The target was a GCN5-related N-acetyltransferase from Kangiellaceae: MISLRWRSWNGLSKKELYDLLQLRLAVFCVEQNCPYQDLDGLDKEAMHLLAYEDGKLVGYLRLFESLEHYHGLAAIGRVCTEGSARKKGLAREMMQLALSYSDEHFAKNIKISAQEYLEDFYSSLDFVTVTEPYLEDGIPHIGMIRQYEDNDA

The starting nanobody, numbered sequentially along its chain, was: QVQLVESGGGLVQPGGSLRLSCAASGFLVKDAFMTWVRQAPGKGPEWIADIDTKKRFNRDDSTKGRFTISRDNAKNTLYLQMTSLKPEDTALYYCTAIVRDPGDPYVYTDYRGPGTQVTVSS

Nothing here was measured; every structure and every effect on binding is a prediction.

The first trial combined D to Y at position 50 with Y to E at position 111, and the binder was predicted to fall far short of the starting design, which remained the incumbent. In CDR2, D50 had formed a salt bridge with target R92 and a hydrogen bond to target Q96, whereas Y111 only grazed target M1. The variant could not be placed reliably. Losing the carboxylate seemed the likelier cause, but the two replacements were not separated.

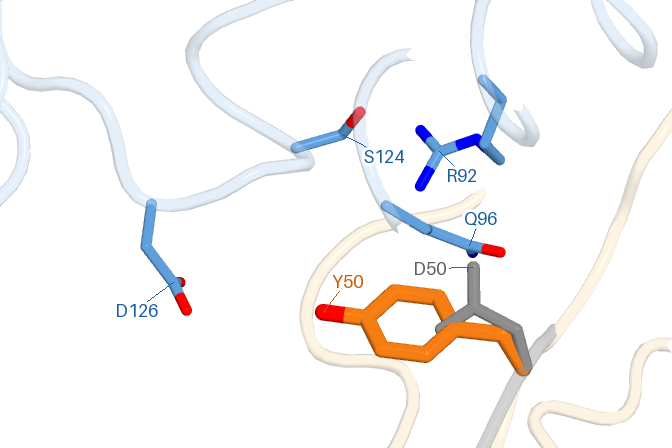
D to Y at position 50, overlaid on the earlier pose, with the old side chain gray, the new one orange and target R92, Q96, S124 and D126 blue. In every panel, a dashed line is a polar contact in that particular model; the text follows the consensus of the predictions, so the two can differ.

The second trial paired K to R at position 54 with Y to L at position 106, and the estimated affinity was higher than the incumbent's. In CDR2, K54 had brushed target D103, and arginine added light contacts with target E104, Y148, E149 and N151. In CDR3, leucine kept both the backbone hydrogen bond and the packing that tyrosine had made with target W6, so neither required a ring. Both replacements were carried forward.

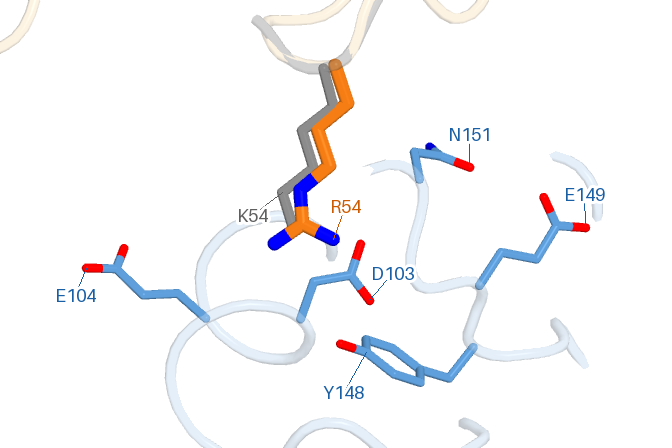
K to R at position 54, with target D103, E104, Y148, E149 and N151.

With D to W at position 50 and V to D at position 107, the next variant was predicted to bind far worse. No dependable complex emerged. Tryptophan could not reproduce the salt bridge from D50 to target R92, and aspartate put a charge where V107 had rested lightly against target S3, L4 and R5. Either could have been responsible.

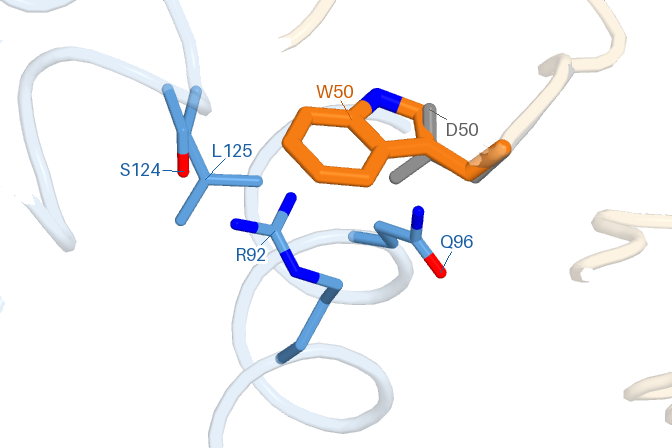
D to W at position 50, overlaid on the earlier pose, with target R92, Q96, S124 and L125.

R to P at position 54 was evaluated alone, and the prediction was strongly unfavorable. Arginine had made only glancing contacts around target D103 and Y148, yet the variant had no convincing binding mode. Proline restricts the backbone and removes its amide hydrogen, so it may have distorted the loop that also carried binder D50 and R56, the latter a salt-bridge partner of target D103.

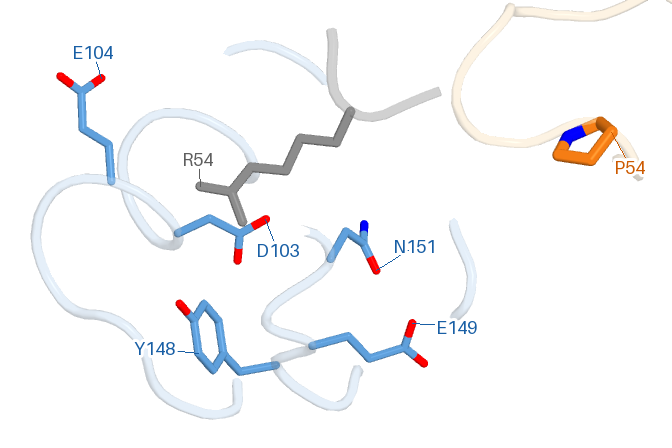
R to P at position 54, overlaid on the earlier pose, with target D103, E104, Y148, E149 and N151.

With I to H at position 98 and Y to F at position 111 in place, the modelled binder underperformed the incumbent by a wide margin. In CDR3, I98 had lain against E93 and L97 on a target helix, and Y111 against target M1. The variant's placement was too uncertain to read contacts from. A polar imidazole beside target L97 looked more disruptive than the loss of a hydroxyl, although this trial could not distinguish them.

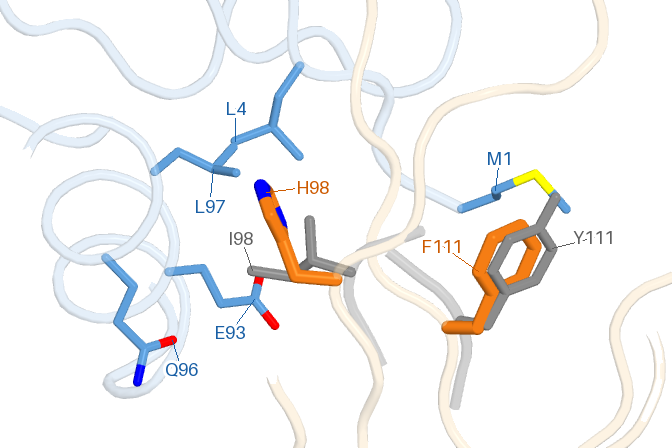
I to H at position 98 and Y to F at position 111, overlaid on the earlier pose, with target M1, L4, E93, Q96 and L97.

For the reversal, R to K at position 54, affinity was estimated to be close to the incumbent's. Lysine exchanged arginine's scattered light contacts for equally tenuous ones with target N151 and D152. Because this variant differed from the start only by L106, it pointed to that leucine as the source of the second trial's gain, for reasons the contacts did not reveal. R54 stayed.

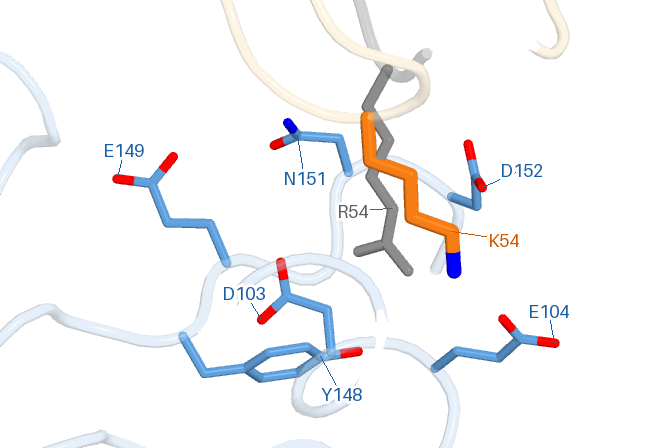
R to K at position 54, with target D103, E104, Y148, E149, N151 and D152.

The variant with T to S at position 35 was expected to bind about as well as the incumbent. This CDR1 threonine had only just reached target Q96, and serine made no lasting contact, while binder D110 picked up packing against target I2. The methyl group apparently mattered little in this setting, and the replacement was not kept.

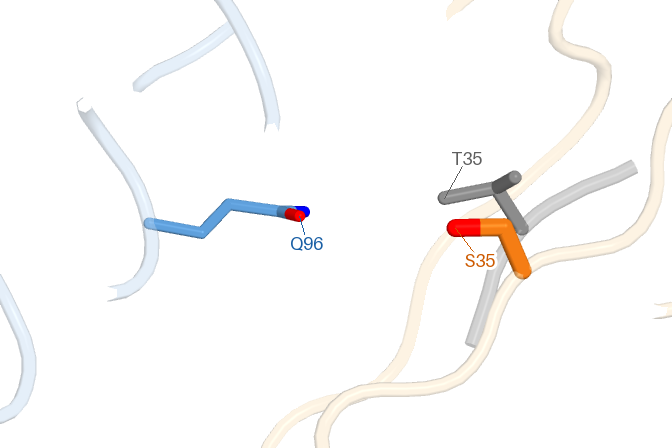
T to S at position 35, with target Q96.

The eighth trial tested V to L at position 107, and the computed effect was strongly unfavorable. Valine had merely skimmed target S3, L4 and R5, but its neighbors, binder L106 and Y108, made backbone hydrogen bonds to W6 and L4 of that same target strand. Beta-branched valine favors an extended backbone and may have supported this pairing. With no trustworthy structure for the leucine variant, the size of the loss remained unexplained.

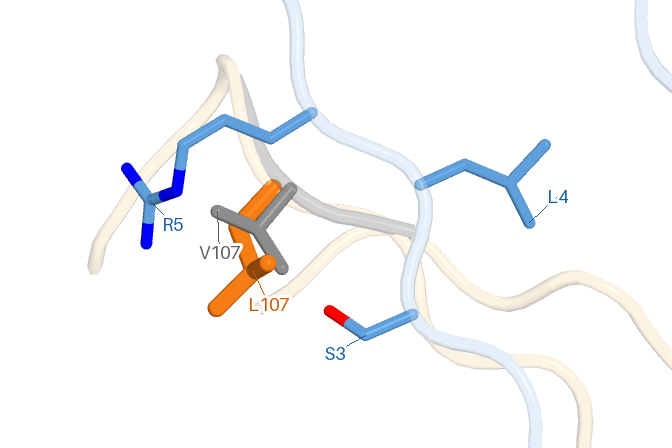
V to L at position 107, with target S3, L4 and R5.

With D to L at position 110, the binder was predicted to outperform the incumbent. The aspartate had sat against target E93, bringing two negative charges together. Leucine preserved the backbone hydrogen bond to target I2 and packed against both I2 and E93, while binder T96 gained a hydrogen bond to target E93. Relief of the repulsion, together with the added nonpolar contact, offered a plausible explanation. This variant became the incumbent.

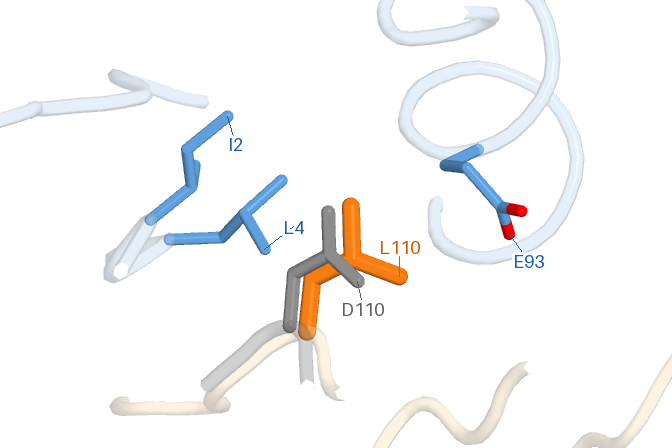
D to L at position 110, with target I2, L4 and E93.

R to N at position 100 came together with L to K at position 110, giving an estimated affinity near the incumbent's. Asparagine gave up the salt bridge to target E104. Lysine retained leucine's backbone bond and packing and added a salt bridge to target E93, which lost its hydrogen bond from binder T96. One ion pair may have compensated for the other, though several contacts shifted elsewhere too. Neither replacement was retained.

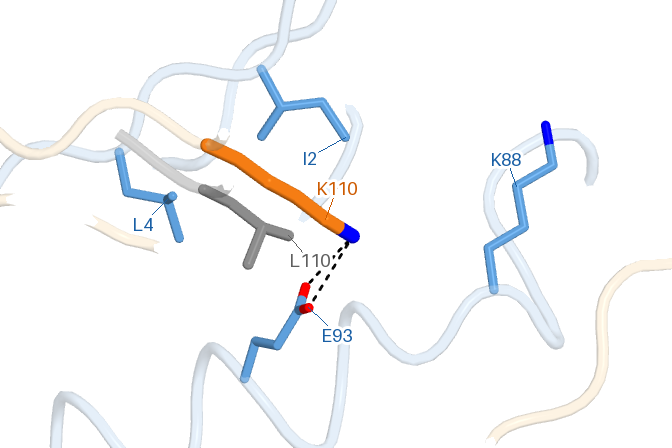
L to K at position 110, with target I2, L4, K88 and E93.

The variant carrying R to W at position 59 and I to Y at position 98 was predicted to bind worse. Although close to the like-charged target R92, binder R59 had made a salt bridge with target D126 and a hydrogen bond to the backbone of target S124; tryptophan found no stable partner. Y98 extended its packing to target I2 and L4 and hydrogen-bonded to target E93, but binder T96 and L110 both lost hold of that glutamate. The cost could have arisen at either site.

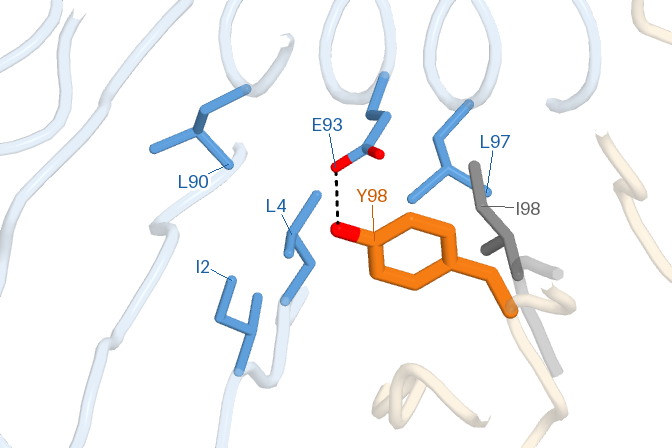
I to Y at position 98, with target I2, L4, L90, E93 and L97.

V to Q at position 107 and Y to W at position 108 were evaluated together, and the prediction was unfavorable. Glutamine turned valine's faint contacts into hydrogen bonds with target S3 and the backbone of target L4, so a longer side chain could be accommodated here. W108 kept tyrosine's backbone bond to target L4 and its contact with target L97, but no longer leaned on target W6.

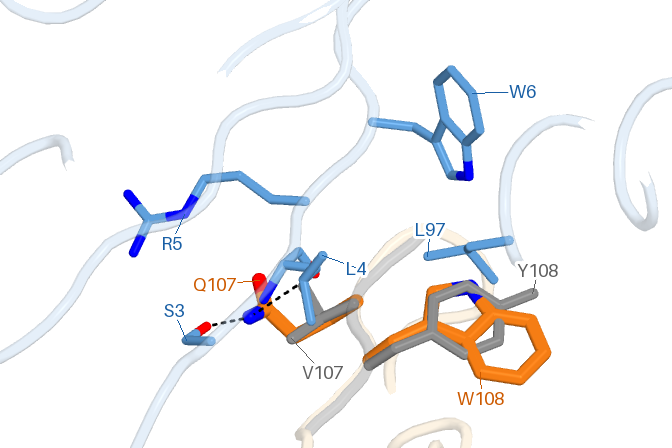
Y to W at position 108 and V to Q at position 107, with target S3, L4, R5, W6 and L97.

With only Y to W at position 108, the modelled binder again underperformed the incumbent. Contact with target W6 disappeared as before, and binder F33 shifted from target Q96 toward L97 and S100. Tryptophan was thus sufficient for a loss without Q107. Tyrosine probably fitted better between the target's strand and helix, where it could touch W6 and L97 at once.

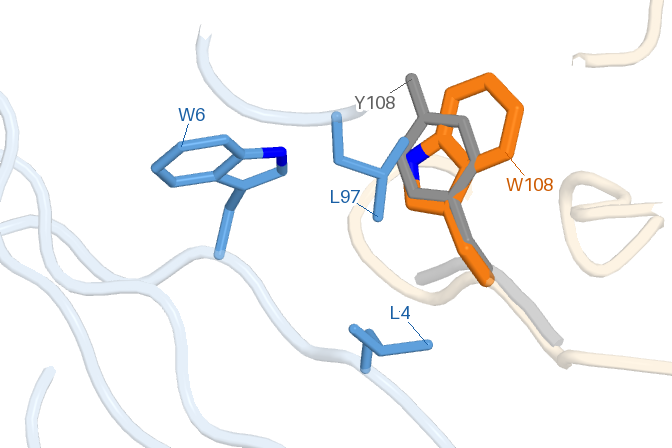
Y to W at position 108, with target L4, W6 and L97.

For R to I at position 54 combined with I to W at position 98, estimated affinity was far below the incumbent's. In the incumbent, R54 now packed against target D103 and Y148 and hydrogen-bonded to the D103 backbone; isoleucine held none of this. W98 spread onto target I2, S3 and L4, but, as with Y98, binder T96 and L110 lost contact with target E93. That repetition suggested that a large ring at 98 crowded its neighbors, although it was never tested alone.

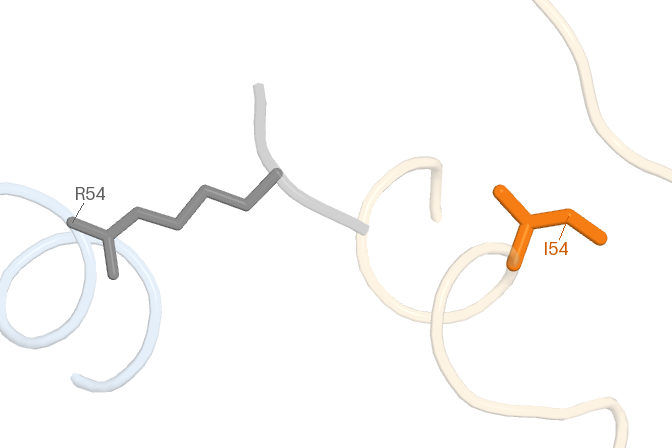
R to I at position 54, with the old binder overlaid on the new pose and no target residue near enough to draw.

The variant with R to H at position 54 and R to Y at position 100 was predicted to bind far worse. H54 only grazed target N151, and Y100 reduced the salt bridge with target E104 to a passing contact. Binder T96 and I98 also disengaged from target E93. Removing two positive charges beside an acidic surface may have been costly, but the blame could not be divided.

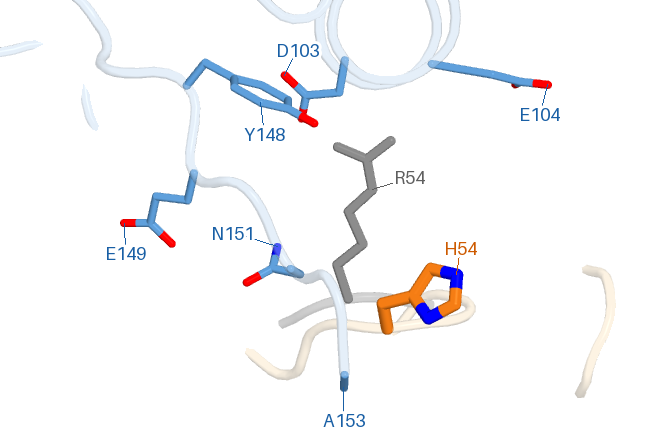
R to H at position 54, with target D103, E104, Y148, E149, N151 and A153.

F to I at position 33 was tested next, and the computed effect was strongly favorable. In the incumbent, this CDR1 phenylalanine had packed only against target Q96, whereas isoleucine met Q96, L97 and S100. Binder T35 gained a hydrogen bond to target Q96, and framework W47 traded target G89 for S124. The smaller, branched side chain may have let the helix seat more snugly, outweighing the lost bond from binder T96 to target E93 and the approach of binder D52 to the like-charged target D103. I33 was carried forward.

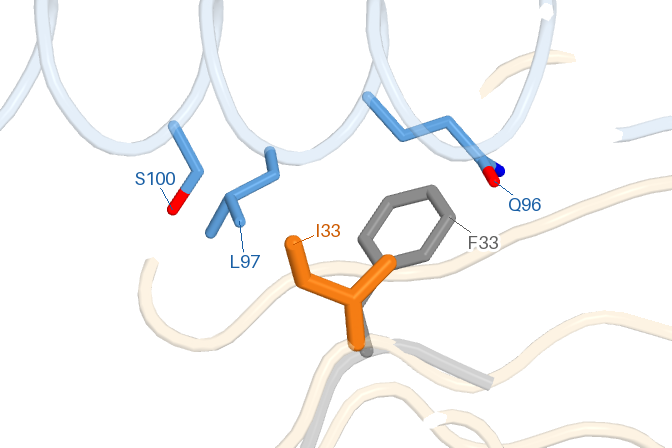
F to I at position 33, with target Q96, L97 and S100.

With T to Y at position 109, the binder was predicted to match the incumbent. Threonine had rested on target M1, and tyrosine reached target S3 as well. The extra contact brought no evident benefit, and T109 stayed.

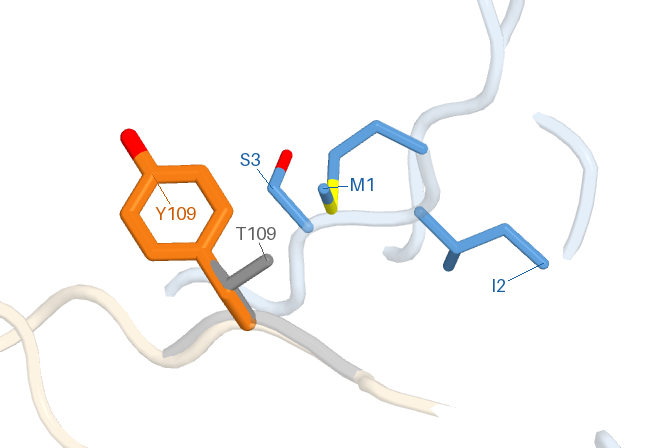
T to Y at position 109, with target M1, I2 and S3.

The best design overall carried I33, R54, L106 and L110 and was predicted to bind far better than the start: QVQLVESGGGLVQPGGSLRLSCAASGFLVKDAIMTWVRQAPGKGPEWIADIDTRKRFNRDDSTKGRFTISRDNAKNTLYLQMTSLKPEDTALYYCTAIVRDPGDPLVYTLYRGPGTQVTVSS

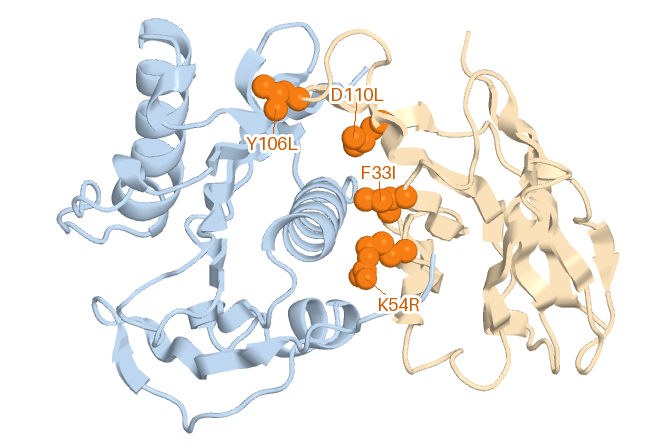
The final complex, with the target pale blue, the binder pale orange and the side chains that differ from the start as orange spheres.

The predictions favored a binder that paired its CDR3 backbone, at positions 106, 108 and 110, with target W6, L4 and I2. Along that stretch they preferred leucine to tyrosine at 106, valine to leucine at 107, and tyrosine to tryptophan at 108. At 110 they favored leucine, or possibly lysine, over an acid facing target E93. Against the target helix bearing Q96 and L97, the best design used compact isoleucines at binder positions 33 and 98, with binder T35 and D50 supplying hydrogen bonds and binder W47 covering target R92. Toward the acidic patch around target D103, it presented R56 and a basic residue at 54, where lysine had served about as well as arginine.

The predictions argued against proline at 54 and, less certainly because the replacements came in pairs, against aromatic rings at 50 or 98 and against stripping positive charge from the binder's edge. Side chains that fitted without disturbing their neighbors generally fared better than bulkier ones that simply touched more of the target.